# Side-chain changes in a nanobody against a thioredoxin-like protein

A lone tryptophan, set in a helix among charged neighbours, marked the binding site on the target, a thioredoxin-like fold domain-containing protein from Hyphomicrobiales. The binder was a nanobody (VHH).

Target sequence: MPLLLSLPAFAAELVMYTRNGCPFCLRFEREVAPVYAKTREGKAAPLRRIDLPAGGVRGEGLREPVIATPTFVLVEEGEEVGRITGYLNDDMFWGLLGRLVAVIETPDQVQRSGTQTQ

Starting nanobody: QVQLVESGGGLVRTGGSLRLSCAASGSTSGIIFWKWYRQAPGLQREWIATISRFGFTAYASSVEGRFTGSRENEETVYLYLNNLEPEDTAVYYCEVFSKADEEYYWGQGTQVTVSS

Predicted structure:
């Protein structure tokens, strides 16, 4: 398969809301984070970490408040495209991420080739 | 490194079904997800499914409910194509990401043609 260069860090971000000592945050950091930047998904949506304040975060482009860690929010142009709440294991993460990032990798392609009404 | 071979494509009538296979060989223990893409003539490649190492699946909205991916074993995944329509006509590609190699591998594809 040819390289799909959906590129640079400024196009979108995967924002990980995290906290020191969060067990599933630490599991993500061991299992996924080291390889994330090497994947097509990670290049399309580079990971940015934000410490979650005690009261959570709301507004600011979010569709719903973030009140738990870890929560992964895909942001494009300052607006939430979708999210993954929680982290059980890498298997679930890669599956869910694939759908999430496919929306931003091929929005023009999906709109041009997909179920175009007309 | 990993080699992939897609198979199971063919000519079917509208409403028909096919089972595509993706068989991996080589250093397969590092594979963490499989993806299925398709490319119709004159169009760009479209992601259609992701199958994770232990069988978690996700689908593009264009095929959800009609296509089902499954993992047979560490080296083989299937994509069941049901209720096929002419717009499903495309070359279907399997792709894997190997965590061990930090590399993507993909096959040469298998043709699916749906006649009216």
């Amino acid at each position: 398969m040819p390289l799909l260069l959906s590129l640079p860090a400024f196009a979108a971000e995967l924002v990980m809301y995290t906290r020191n000592g969060c067990p599933f945050c630490l599991r993500f950091e061991r299992e996924v984070a080291p390889v994330y930047a090497k994947t097509r998904e990670g290049k399309a949506a580079p990971l940015r970490r934000i410490d979650l304040p005690a009261g959570g975060v709301r507004g600011e482009g979010l569709r719903e408040p973030v009140i738990a860690t870890p929560t992964f929010v895909l942001v494009e142009e300052g607006e939430e495209v979708g999210r993954i709440t929680g982290y059980l294991n890498d298997d679930m993460f890669w599956g869910l991420l694939g759908r999430l990032v496919a929306v931003i990798e091929t929005p023009d392609q999906v709109q041009r080739s997909g179920t175009q009404t007309q | 490194q990993v080699q992939l071979v897609e198979s199971g494509g063919g000519l079917v009538r509208t409403g028909g079904s096919l089972r595509l296979s993706c068989a991996a060989s080589g250093s397969t223990s590092g594979i963490i997800f499989w993806k299925w893409y398709r490319q119709a003539p004159g169009l760009q490649r479209e992601w259609i499914a992701t199958i994770s190492r232990f069988g978690f699946t996700a689908y593009a909205s264009s095929v959800e409910g009609r296509f089902t991916g499954s993992r047979e074993n560490e080296e083989t995944v299937y994509l069941y194509l049901n209720n096929l329509e002419p717009e499903d006509t495309a070359v279907y590609y399997c792709e894997v990401f190997s965590k061990a190699d930090e590399e993507y591998y993909w096959g040469q594809g298998t043709q699916v043609t749906v006649s009216s």

Every structure and effect on binding described here was computed, and none was measured. Residues are numbered sequentially along each chain, without an antibody numbering scheme. Each mutant was made from, and compared with, the best design so far, and all changes lay in the nanobody's binding loops, CDR1 to CDR3.

1. E95W replaced Glu95 in CDR3, which formed a salt bridge with target Arg40. Predicted binding was far weaker. The mutant could not be placed reliably on the target, probably because the bulky, neutral tryptophan deprived the arginine of its countercharge.

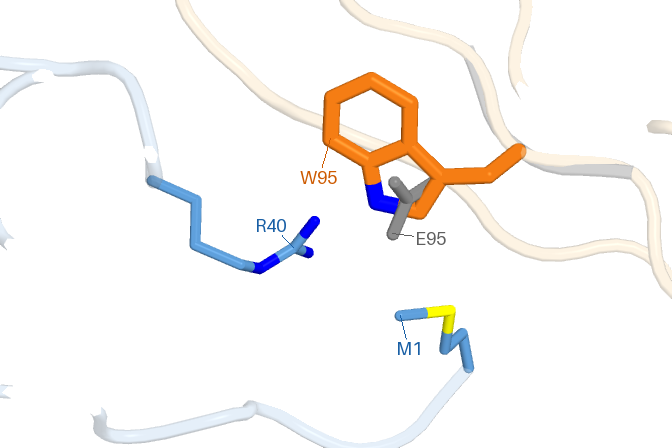
E95W near target Arg40, with the old side chain gray, the new one orange and target residues blue. Dashes in these pictures mark polar contacts in a single prediction; a bond that most other predictions lack is treated as absent in the text.

2. F97N altered a CDR3 phenylalanine that rested against target Val35 and Thr39. The mutant ranked lower, and its binding geometry was uncertain. A small, polar asparagine presumably could not cover this patch as the ring had.

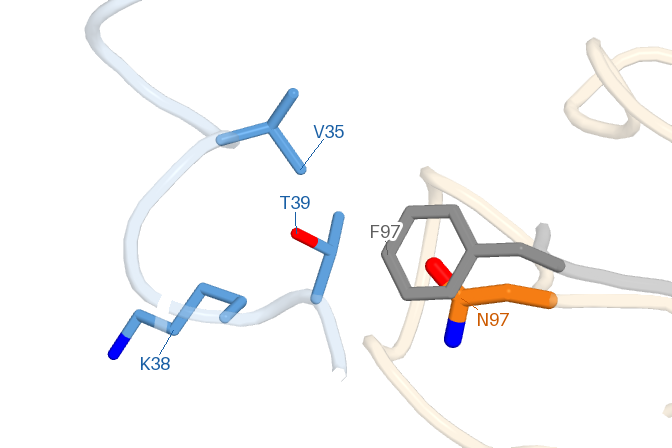
F97N beside target Val35, Lys38 and Thr39.

3. Y104F removed the hydroxyl from Tyr104 in CDR3, which lay against target Thr39 and Arg40 and hydrogen-bonded to Glu41 and the Arg40 backbone. Predicted affinity fell sharply, and no dependable complex emerged. Since the ring remained, the hydroxyl's hydrogen bonding was the likely loss.

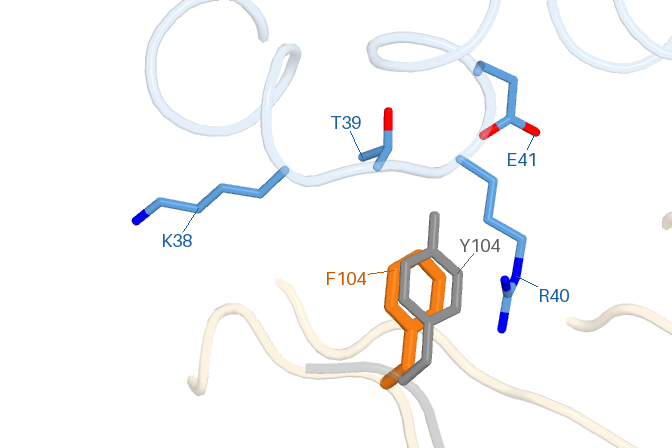
Y104F with target Thr39, Arg40 and Glu41.

4. I32L, Y59N and F97S changed all three loops. Ile32 had touched target Trp94, Tyr59 had made a backbone hydrogen bond to target Arg99, and Phe97 had covered target Val35 and Thr39. The predicted effect was negative, with no clear placement. Losing the ring at position 97 again may have contributed, but the changes could not be separated.

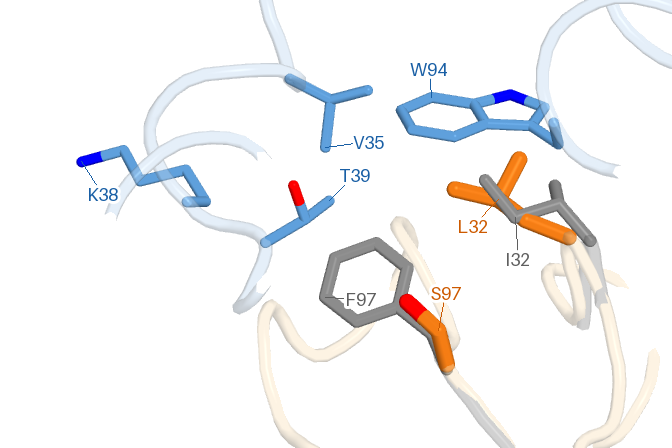
F97S and I32L with target Val35, Thr39 and Trp94.

5. G55R put arginine in place of a CDR2 glycine that only grazed target Asp91. Predicted binding was essentially unchanged, so the starting design stayed. The nanobody shifted, but Arg55 made no salt bridge and remained just as marginal, suggesting that a nearby opposite charge was not enough.

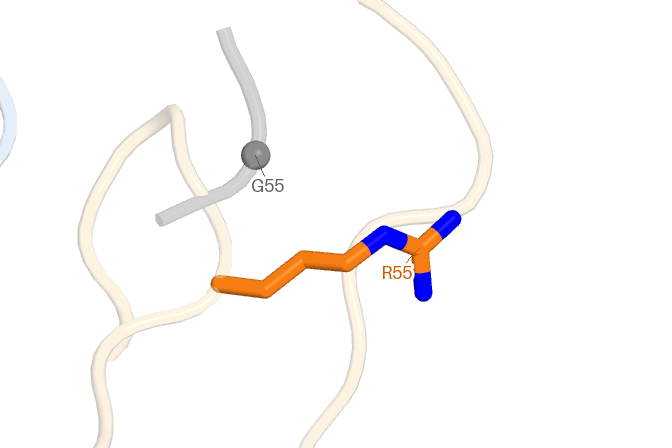
G55R, with no target residue close enough to be drawn.

6. A58T enlarged Ala58 in CDR2, which leaned on target Arg99. Predicted binding was improved, and this became the best design so far. Thr58 hydrogen-bonded to the backbone of target Gly95 and fitted against Gly95, Leu96 and Arg99. Its hydroxyl and methyl probably suited a spot where glycine left the helix backbone accessible. As the nanobody resettled, its Phe56 gained a backbone hydrogen bond to target Asp91, while its Ser52 lost one to that residue's side chain.

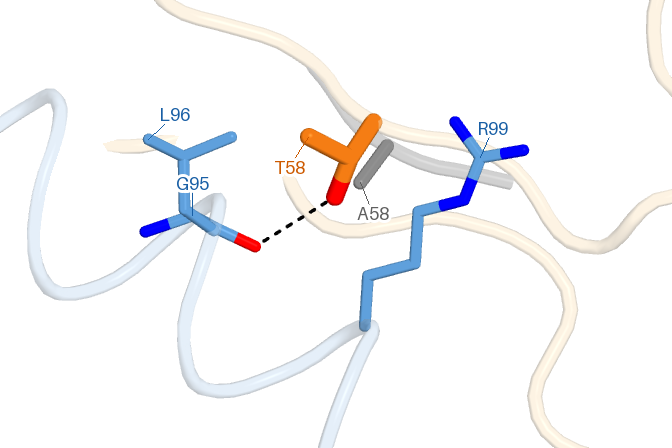
A58T against target Gly95, Leu96 and Arg99.

7. K35L in CDR1 came with S52G and F56L in CDR2. Lys35 had paired with target Glu41, close to the like charge of Arg40; Ser52 had bonded to the backbone of target Asp91; and Phe56 had covered target Asp91, Met92, Gly95 and Leu96. The mutant ranked far lower and had no trustworthy orientation. Giving up a salt bridge, a hydroxyl and a broad ring together was plausibly too costly.

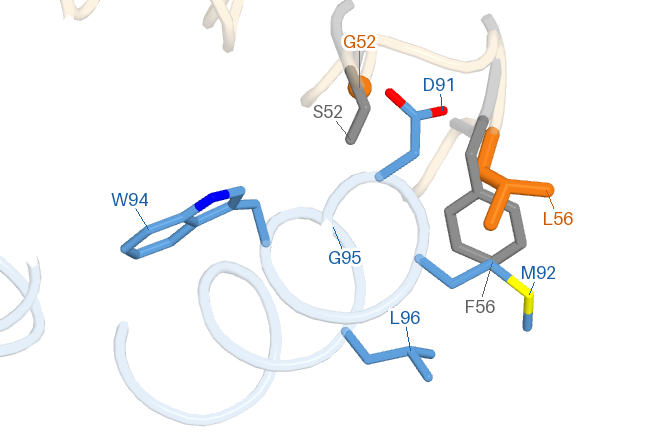
F56L and S52G with target Asp91, Met92, Gly95 and Leu96.

8. S52T added a methyl group to Ser52, which touched target Asp91 and bonded to its backbone. Predicted affinity rose, and the change was carried forward with A58T. In a shifted complex, Thr52 hydrogen-bonded to the Asp91 side chain, although binder Phe56 lost contact with that residue. The branched threonine may have held its hydroxyl in a better position.

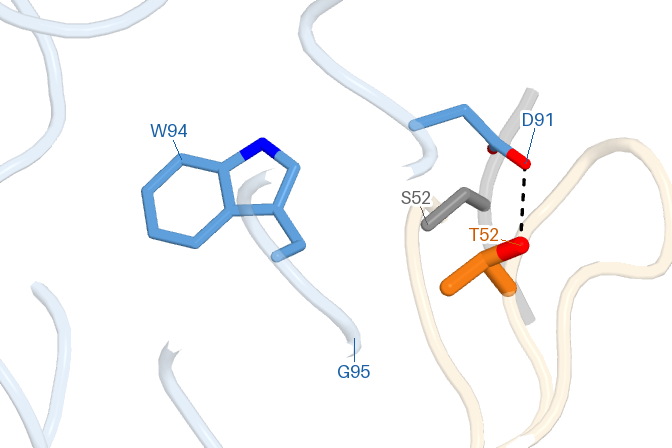
S52T beside target Asp91, Trp94 and Gly95.

9. F33L in CDR1 was combined with T50I and T52I in CDR2. Phe33 had rested on target Trp94, Thr50 had brushed target Gly95, and Thr52 had bonded to target Asp91. Predicted binding was reduced. All three new side chains found packing partners, but Ile52 lacked the hydrogen bond, and the displaced nanobody lost the salt bridge from its Arg53 to target Asp90. The new packing apparently did not repay these losses, though no single change could be blamed.

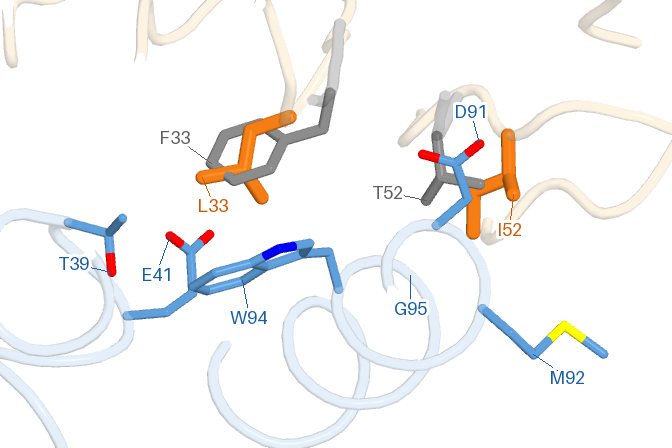
F33L and T52I with target Thr39, Glu41, Asp91, Trp94 and Gly95.

10. F54K in CDR2 accompanied F97Y and K99T in CDR3. Phe54 had contacted target Asp91, partly through a backbone hydrogen bond; Phe97 had covered target Val35, Lys38 and Thr39; and Lys99 had touched target Val35. The mutant ranked higher, and all three changes were kept. Lys54 preserved the Asp91 contacts, Tyr97 lay on Thr39, and Thr99 hardly reached Val35. After a shift, binder Lys35 and Tyr37 gained a salt bridge and a hydrogen bond, respectively, to target Glu105. These may explain the gain, which could not be assigned to one change.

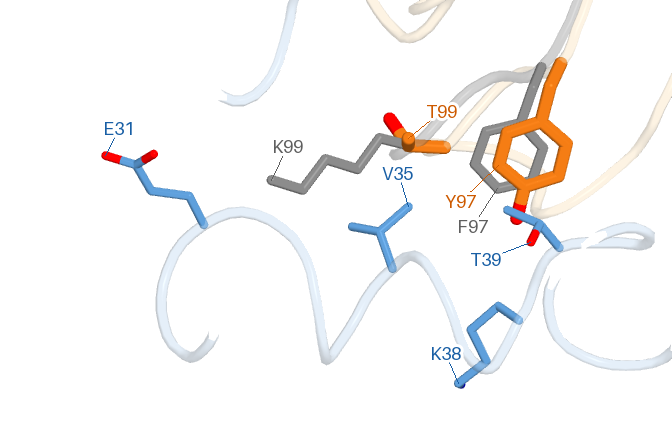
F97Y and K99T near target Val35, Lys38 and Thr39.

11. T58K replaced the threonine that bonded to the backbone of target Gly95 and nestled against Leu96 and Arg99. The predicted effect was strongly negative. Lys58 lost the hydrogen bond and brought a positive charge next to Arg99. Both probably hurt, despite a salt bridge gained between binder Glu64 and that arginine.

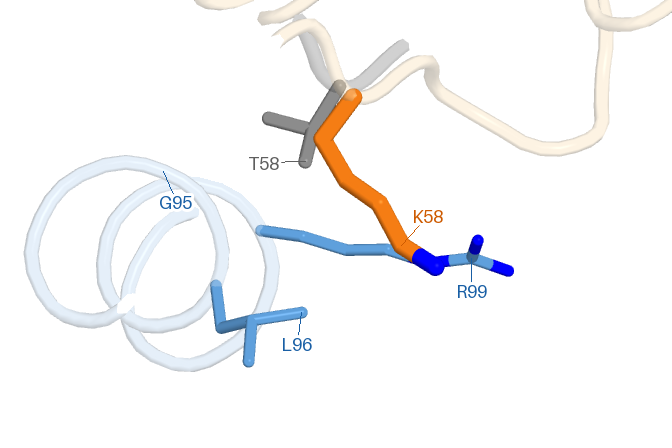
T58K with target Gly95, Leu96 and Arg99.

12. Y59E introduced an acid at Tyr59 in CDR2, by then only in faint contact with target Arg99. Predicted binding stayed about the same, and the change was not kept. Glu59 scarcely reached the arginine either, so its charge apparently went unused.

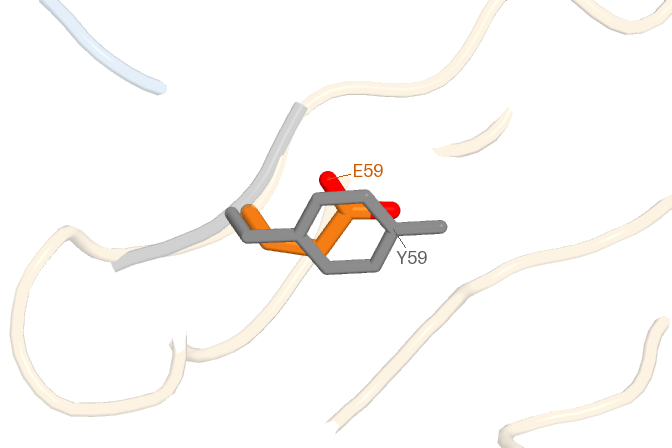
Y59E, with no target residue near enough to show.

13. T50I, this time alone, replaced a threonine that skimmed target Trp94, Gly95 and Gly98. The predicted effect was neutral, and Thr50 stayed. Ile50 sat more closely against the two glycines, but the contacts did not explain why this brought no benefit.

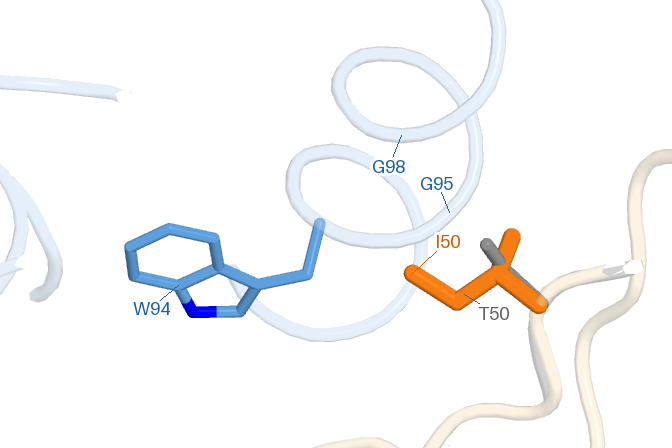
T50I facing target Trp94, Gly95 and Gly98.

14. Y59V exchanged the tyrosine at the fringe of target Arg99 for a small hydrophobic residue. The mutant ranked about level with the best design so far and was set aside. Val59 made equally little contact, suggesting that this side chain mattered little.

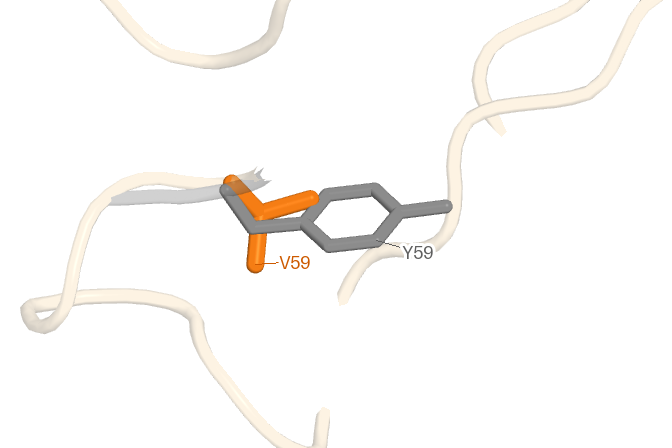
Y59V, with no target residue within drawing distance.

15. K54R altered the lysine that touched target Asp91 and made a backbone hydrogen bond to it. Predicted affinity held steady, and Lys54 remained. Arg54 kept those contacts and added a salt bridge to target Asp90, perhaps too exposed to water to contribute much.

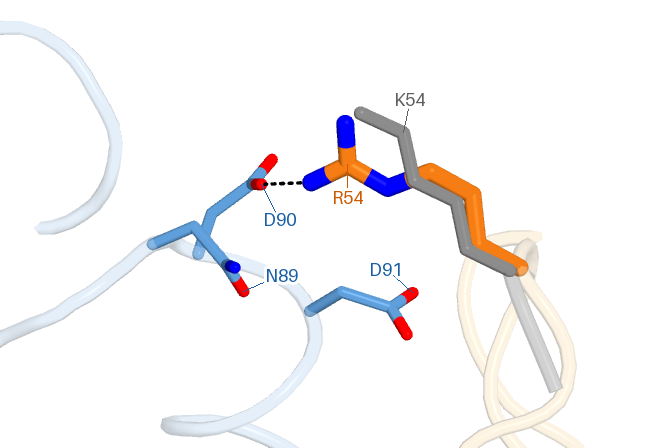
K54R near target Asn89, Asp90 and Asp91.

16. F33Y, R53T and E102R changed one residue in each loop. Phe33 had lain against target Trp94, while Arg53 and Glu102 had formed salt bridges with target Asp90 and Lys38, respectively. Predicted binding was much weaker. Tyr33 gained a hydrogen bond to target Glu41, but both original bridges disappeared, and Arg102 faced the like charge of Lys38. Poorer charge pairing was a plausible cause, even though binder Lys54 took up Asp90; a cost from Tyr33 could not be excluded.

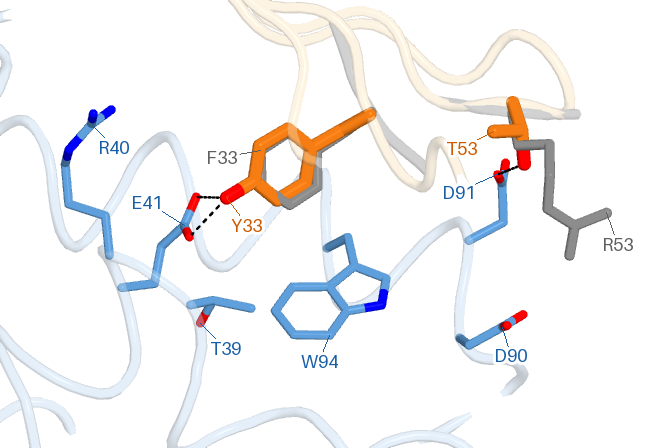
F33Y and R53T with target Glu41, Asp90, Asp91 and Trp94.

17. F33L, now on its own, took away the ring that met target Trp94. Predicted affinity fell steeply. Leu33 still touched the tryptophan, but binder Lys35 lost its bridge to target Glu105, and binder Trp47 and Thr52 lost some packing. The flat phenylalanine ring may have helped to seat the surrounding interface.

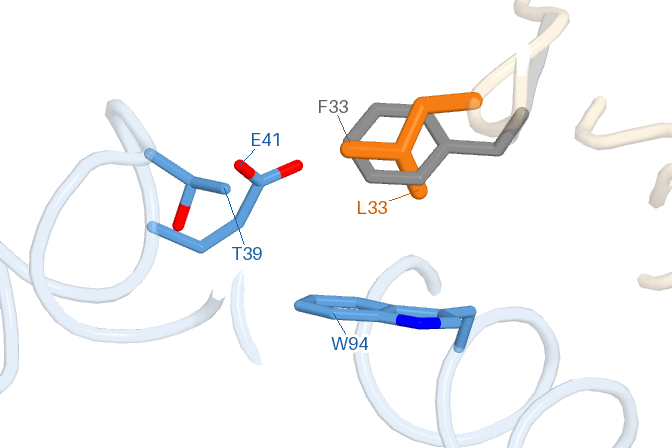
F33L beside target Thr39, Glu41 and Trp94.

18. F33N put a small amide in place of the same ring against target Trp94. Predicted binding was greatly reduced. Asn33 kept contact with the tryptophan, but the nanobody moved, and its Lys35 and Tyr37 both let go of target Glu105. As with leucine, merely touching Trp94 seemed insufficient.

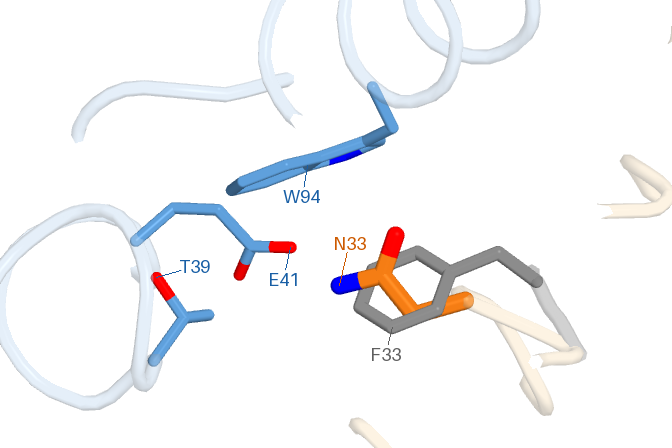
F33N beside target Thr39, Glu41 and Trp94.

The best design overall was mutant 10, which carried S52T, F54K, A58T, F97Y and K99T. It ranked far higher than the starting nanobody, and its interface was predicted with confidence.

Final nanobody: QVQLVESGGGLVRTGGSLRLSCAASGSTSGIIFWKWYRQAPGLQREWIATITRKGFTTYASSVEGRFTGSRENEETVYLYLNNLEPEDTAVYYCEVYSTADEEYYWGQGTQVTVSS

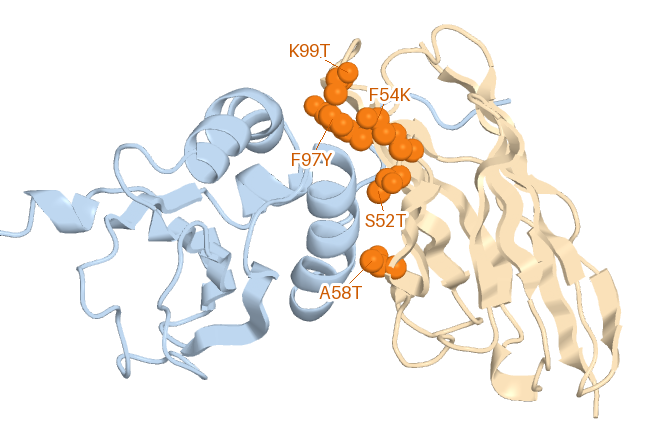
The final complex, with the target pale blue, the nanobody pale orange and side chains that differ from the start as orange spheres.

Along the target helix bearing Trp94, the predictions favored a binder with phenylalanine at position 33 against the tryptophan, and threonines at 52 and 58 bonding to target Asp91 and the Gly95 backbone. Across target Val35 to Glu41, they favored an acid at binder position 95, a tyrosine with its hydroxyl at 104, and probably an aromatic ring at 97. Binder Lys35, Arg53 and Glu102 supplied complementary charges and Phe56 supplied packing, although these four were only changed in combinations.

The changes to avoid, by these predictions, were shrinking the rings at binder positions 33 and 97, removing the polar groups at 95 and 104, and placing a positive charge at 58 beside target Arg99. Extra contacts at binder positions 50 and 54, and new side chains at the peripheral positions 55 and 59, offered no predicted gain.